# A nanobody against a DUF448 domain-containing protein

The surface this nanobody covers is made of helices and neighbouring loop residues toward the C-terminal end of its target, a DUF448 domain-containing protein from Actinomycetota. Structures and outcomes here are all computed rather than measured, so every binding verdict is a judgement of a predicted interface.

Target sequence: MIPIRSCIACRKRENKTDLLRVVREGDRVVADSNNRKVGRGAWLHRRCFDTAVQRKSFERALKSESPLNLDSLKDFLAQK

Starting nanobody: EVQLVESGGGLVQAGGSLRLSCAASGSVSGIFIVGWYRQAPGKQRVVVASILSIGYPYYSNSVKGRFTISRDNAKNTVYLQMNSLKPEDTAVYYCWLEKHSGREYWGQGTQVTVSS

A model of the two together, with the target as the first chain:
């Protein structure tokens, strides 16, 4: 049985294998592709990144009152 | 449905430059990432450079500092400026793109040959 998670941007429910987990490390959002990082995680379709930025989905899901740094995540996504 | 057409390939001496273009037509909305792969004879197709729809680029280590990816959104065209070309850059270069839907599209490829 594969756990179900919702994408933080589009809110659709998916098997977690179809989503990317990210975590907050300080003011940074980092990819957790092997699901090993501790802390509050958020899940999204890689392809929903633009929507997540526009809607402030990372800040809401990761409990940040100020903008988070997305450079590490951008590097991860662009290497596809 | 997207069609990708590459151009700009050819024969060039080592140290020279070429500029590849990839024109996208059809349903060109919803692009997540676009870029270039290359395949040398007998080798796997590998990523060369890509750019996210937000304008963030990536370069493989073998081309970093020599190649530049850019795009012209008004023309739905992506470019690869290739400087300081080496014989090992000889390959068929493919344009590819992925939409937010997850759909991927590939061009037919353009040959780049770098002579020593």
């Amino acid at each position: 049985m594969i756990p179900i998670r919702s994408c933080i941007a589009c809110r659709k429910r998916e098997n977690k294998t179809d989503l990317l987990r990210v975590v907050r490390e300080g003011d940074r959002v980092v990819a957790d592709s092997n699901n090993r990082k501790v802390g509050r995680g958020a899940w999204l379709h890689r392809r929903c990144f633009d929507t997540a930025v526009q809607r402030k989905s990372f800040e809401r899901a990761l409990k940040s009152e100020s903008p988070l740094n997305l450079d590490s995540l951008k590097d991860f996504l662009a290497q596809k | 449905e997207v069609q990708l057409v590459e151009s700009g390939g050819g024969l060039v001496q080592a140290g020279g430059s070429l500029r590849l273009s990839c024109a996208a037509s059809g349903s060109v909305s919803g692009i997540f990432i676009v870029g270039w792969y290359r395949q040398a004879p007998g080798k796997q197709r590998v990523v060369v450079a890509s750019i996210l729809s937000i304008g963030y680029p990536y370069y493989s280590n073998s081309v970093k500092g020599r190649f530049t990816i850019s795009r012209d959104n008004a023309k739905n065209t992506v470019y690869l400026q290739m400087n300081s070309l080496k014989p090992e850059d000889t390959a068929v270069y493919y344009c590819w793109l992925e939409k937010h839907s997850g759909r991927e599209y590939w061009g037919q490829g353009t040959q780049v040959t770098v002579s020593s």

Numbering runs sequentially along each chain, without an antibody scheme. Each variant edits the nanobody and is compared with the working design, the best so far. The starting design has no reliable pose on the target, so its contacts are unknown.

## The CDR2 and CDR3 loops

Q: Would S53K, which puts a long, positive side chain in CDR2, make the binder better?

A: Probably not; it looks worse. The pose stays uncertain, leaving no contacts to explain why.

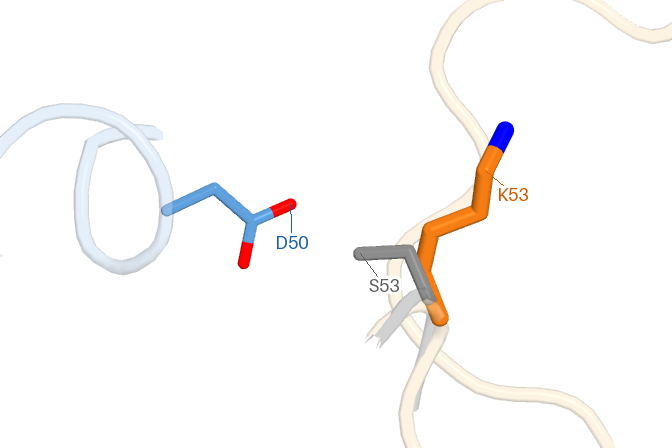
S53K near target D50, with the old side chain gray, the new one orange and target residues blue. Throughout, dashed lines are the polar contacts of just the one model drawn; the description keeps to bonds found in a majority of the models.

Q: Might H100Y, a larger aromatic ring in CDR3, make this a weaker binder?

A: Yes, it is predicted to be weaker. Neither version docks convincingly, so the cause is unclear.

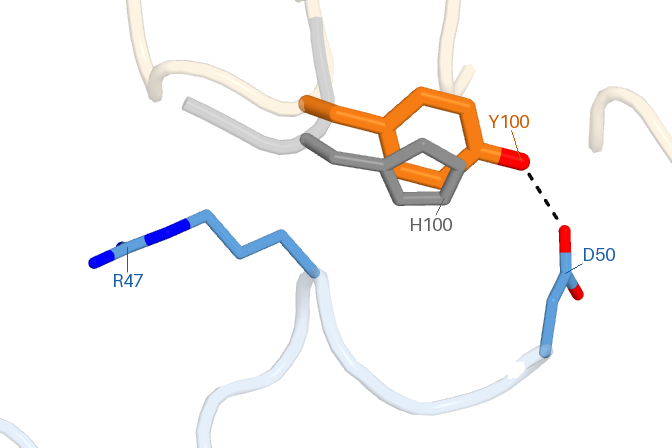
H100Y with target R47 and D50.

Q: Does Y56R, trading a CDR2 ring for a positive charge, favour binding or disfavour it?

A: The prediction disfavours it, again without a trustworthy pose. The starting sequence remains the working design.

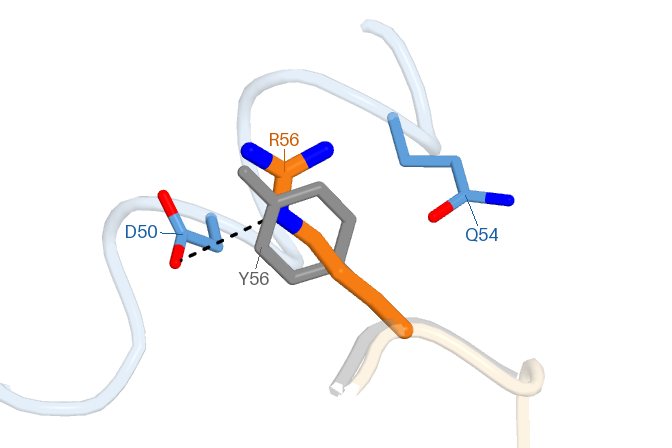
Y56R with target D50 and Q54, the old binder laid onto the new pose.

## Nonpolar side chains in CDR1 and CDR2

Q: What do you predict for complex formation when I33L in CDR1 comes with Y58W in CDR2?

A: It is predicted to be favoured, and the pair enters the working design. A credible pose appears, with L33 against target A78 and K80, and W58 against target A78 and Q79. Both may help cover the small, nonpolar alanine, but neither edit can take the credit alone.

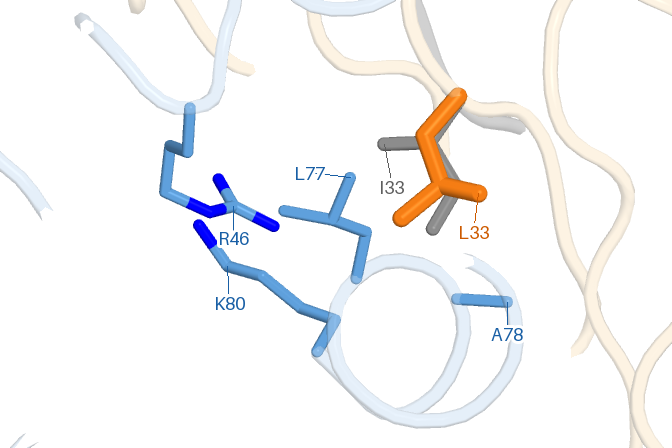
I33L with target R46, L77, A78 and K80.

Q: W58 rests on target A78 and Q79. Would W58L improve the binder?

A: Probably not; it looks worse, and the pose becomes uncertain. Leucine is hydrophobic too, but presumably cannot cover as much surface as tryptophan's broad rings.

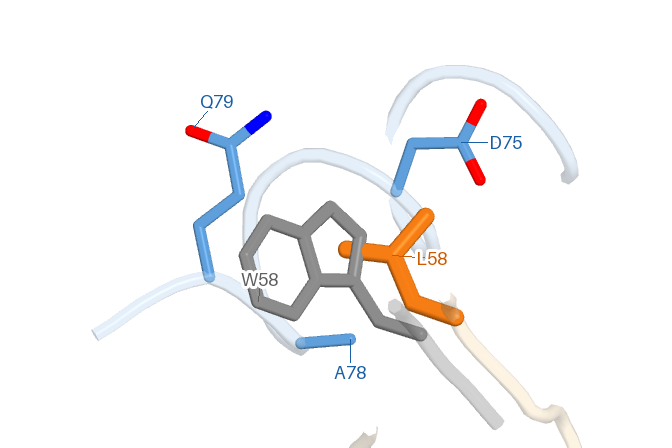
W58L with target D75, A78 and Q79.

Q: I54 in CDR2 lies against target F49, D50 and K74. Might I54P weaken binding?

A: Yes, it is predicted to be far weaker, with no dependable pose. Proline has less reach and constrains the backbone, and either could spoil the fit.

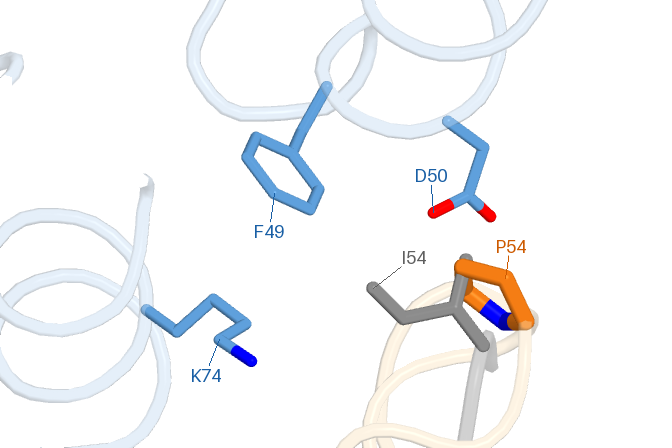
I54P with target F49, D50 and K74.

Q: L33 touches target A78 and K80. Does L33Q favour binding or disfavour it?

A: It strongly disfavours predicted binding, and the model no longer settles on a pose. A polar amide is probably a poor partner for alanine's methyl group and lysine's hydrocarbon stem.

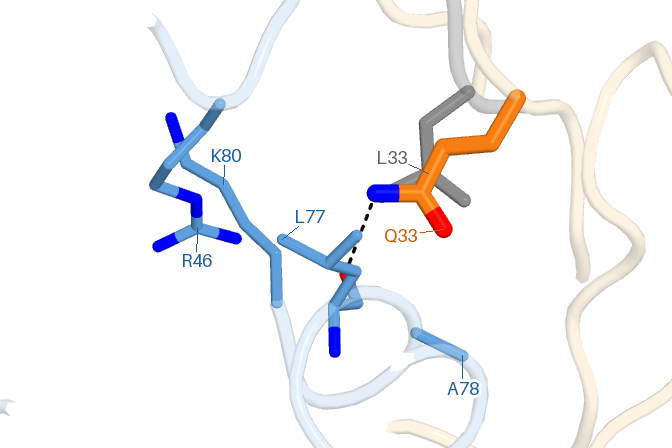
L33Q with target R46, L77, A78 and K80.

Q: P57 in CDR2 makes no consistent contact with the target. What does P57L do to complex formation?

A: It is predicted to be strongly favoured, and L57 joins the working design. The leucine makes no consistent contact either, but other contacts shift. Nanobody F32 moves from target R47 to F49, and H100 loses its backbone hydrogen bond to target R47. In the framework, Y37 gains a hydrogen bond to the backbone of target K80, and V47 meets target Q79. Removing proline may let CDR2 seat the whole binder better.

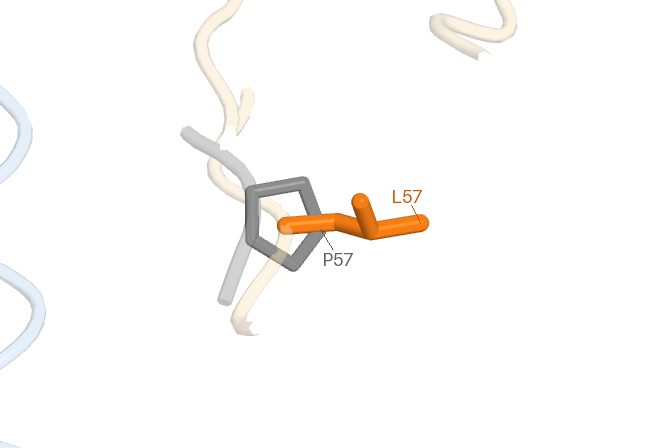
P57L, with no target residue close enough to be drawn.

## Around the target's terminal lysine

Q: W96 in CDR3 leans on target K80. Would W96D make a better binder?

A: Probably not; it looks about unchanged, and W96 stays. Aspartate only grazes the lysine, while nanobody L33 shifts from target A78 to K80. That shift, or the attraction of opposite charges, may offset the missing ring.

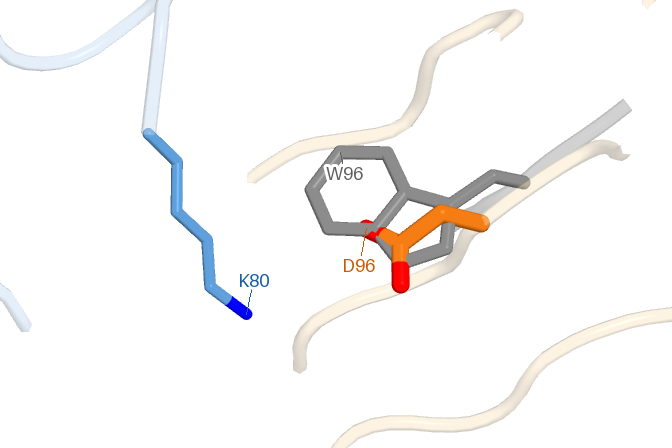
W96D with target K80.

## Facing the target's helices

Q: F32 in CDR1 contacts target R46 and F49, and L52 in CDR2 contacts target K74, L77 and A78. Might F32P with L52V weaken binding?

A: Yes, the prediction is far weaker, and the pose is unresolved. Both edits remove nonpolar surface and proline also stiffens CDR1, but their effects cannot be separated.

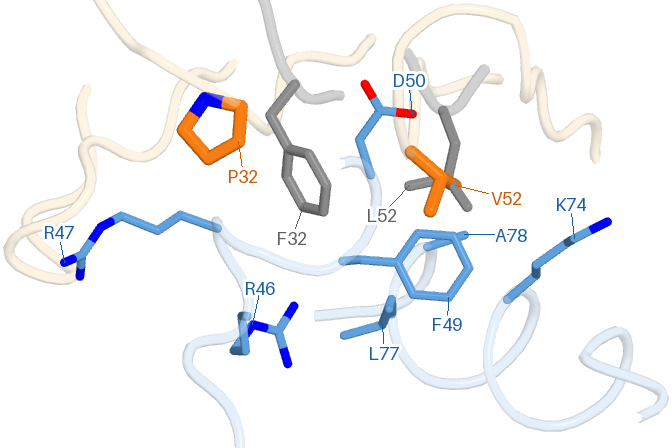
L52V and F32P with target R46, R47, F49, D50, K74, L77 and A78.

Q: F32 has those same partners, and W58 now spans target D75, A78 and Q79. Does F32W with W58D favour binding or disfavour it?

A: The model strongly disfavours the pair and finds no reliable pose. Aspartate at 58 would give up packing and could repel target D75. Tryptophan might crowd position 32, but this variant cannot tell us.

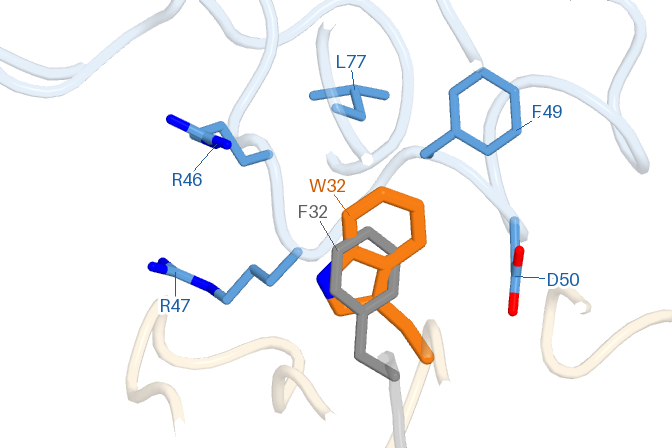
F32W with target R46, R47, F49, D50 and L77.

Q: What do you predict when F32K alone replaces the ring touching target R46 and F49?

A: Complex formation is predicted to be strongly disfavoured, with the pose in doubt. Losing aromatic packing and bringing a positive charge near the target's arginines are both plausible causes.

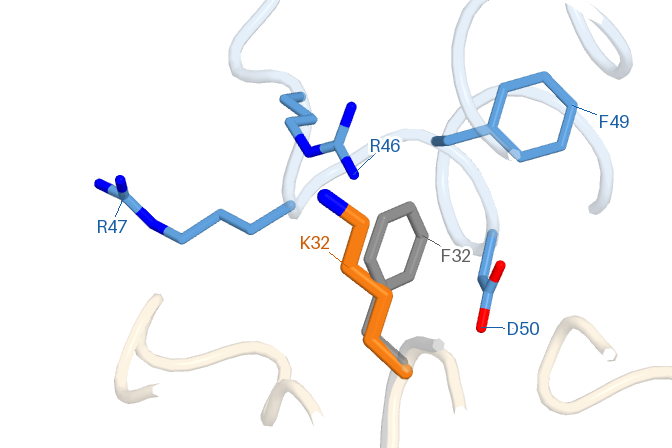
F32K with target R46, R47, F49 and D50, the variant laid onto the earlier design's pose.

Q: Would W58I improve on the tryptophan that covers target D75, A78 and Q79?

A: Probably not; it looks far worse and has no convincing pose. Together with the leucine result, this suggests that the position needs breadth as well as hydrophobicity.

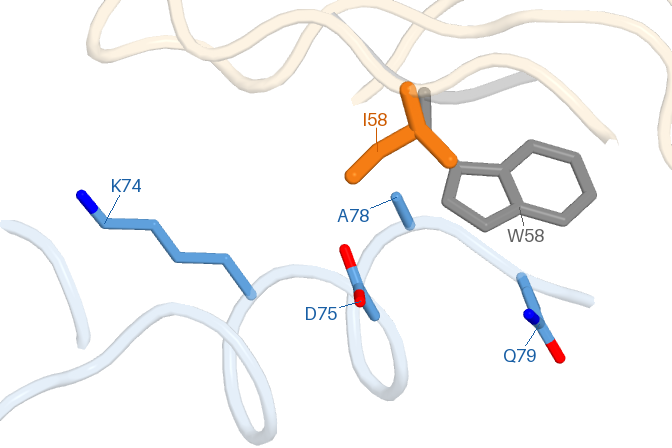
W58I with target K74, D75, A78 and Q79.

Q: In CDR2, S50 hydrogen-bonds to the backbone of target A78, while Y56 lies against target K74 and D75 and hydrogen-bonds to D75. Might S50A with Y56R weaken binding?

A: Yes, it is expected to be much weaker, and the docking becomes uncertain. Both hydrogen-bonding hydroxyls go, and arginine might repel target K74. Y56R also fared worse alone in the starting design, but the blame here cannot be divided.

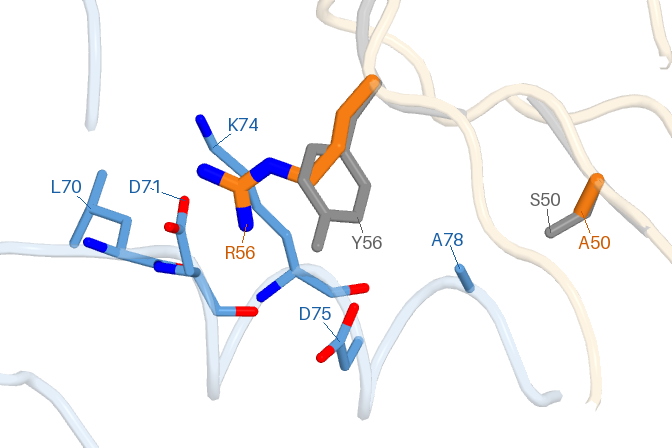
Y56R and S50A with target L70, D71, K74, D75 and A78, the variant laid onto the earlier design's pose.

## Around target D50

Q: I54 sits against target F49, D50 and K74. Does I54W favour binding or disfavour it?

A: It strongly disfavours modelled binding, although a pose survives. W54 keeps target F49 and D50 and swaps K74 for L77. Around it, F32 slips from target F49 to R47, L52 loses target K74, and S53 loses its hydrogen bond to target D50. The bulky ring seems to displace its neighbours, which, with the proline result, suggests a snug site.

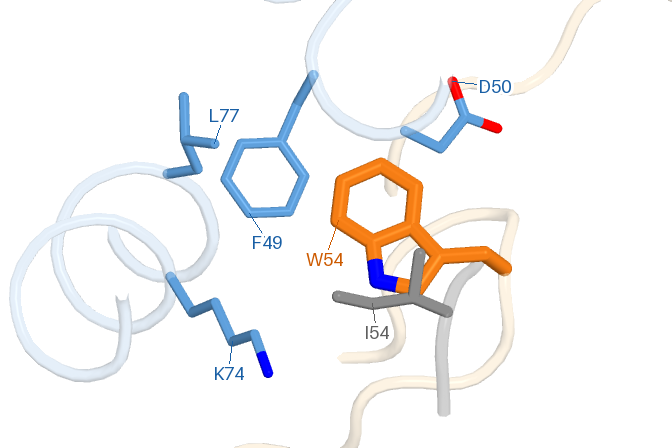
I54W with target F49, D50, K74 and L77.

Q: H100 now hydrogen-bonds to target D50 and to the backbone of target R47. What do you predict for H100Y in this setting?

A: Complex formation is predicted to be favoured, and Y100 enters the working design. Tyrosine keeps a hydrogen bond to target D50, packs against R47 and D50, and hydrogen-bonds to R47 through its own backbone. Target R47 also gains packing from nanobody F32 and a salt bridge from E98. The same edit fared worse at the start, so its value probably depends on the rest of the binder holding it in place.

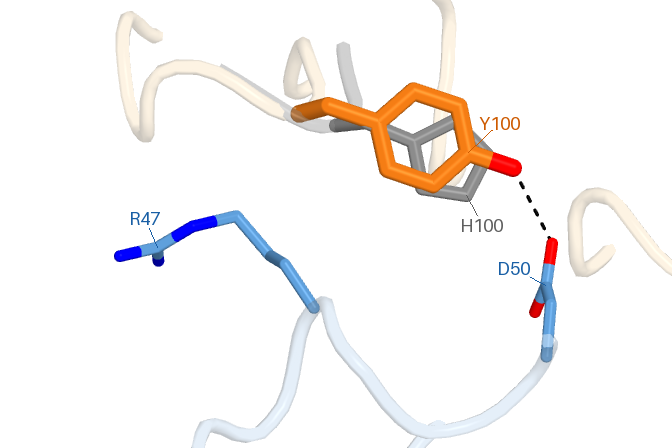
H100Y with target R47 and D50.

## What this target wants

The best design carries I33L, Y58W, P57L and H100Y. It has a confident modelled interface and is predicted to bind far better than the start.

Final nanobody: EVQLVESGGGLVQAGGSLRLSCAASGSVSGIFLVGWYRQAPGKQRVVVASILSIGYLWYSNSVKGRFTISRDNAKNTVYLQMNSLKPEDTAVYYCWLEKYSGREYWGQGTQVTVSS

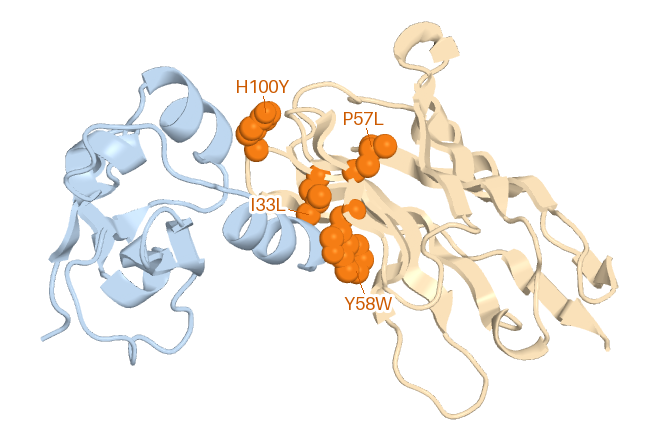
The whole final complex, with the target pale blue, the binder pale orange and side chains that differ from the start as orange spheres.

The predictions favour nonpolar cover over the target's helical surface: leucine at binder position 33 against target A78, a broad tryptophan at 58 across target D75, A78 and Q79, and a medium-sized isoleucine at 54 against target F49, D50 and K74. Beside the target's arginines they favour phenylalanine at 32 and, with the other edits present, tyrosine at 100. Leucine is preferred to proline at 57, despite making no consistent contact.

Other binder residues complete the modelled interface, though their individual worth is less certain. L52 packs on target K74, L77 and A78. Hydroxyls suit the polar contacts, with S50 bonding to the target's A78 backbone, Y37 to its K80 backbone, S53 to D50 and Y56 to D75. Acidic E98 pairs with target R46, R47 and K80, and E104 with K80. Position 96 tolerates either tryptophan or aspartate.

The predictions argue against lysine at 32, glutamine at 33, proline or tryptophan at 54, and smaller aliphatic side chains at 58. Lysine at 53 and arginine at 56 also look unfavourable, though neither was tried alone in a design with a reliable pose.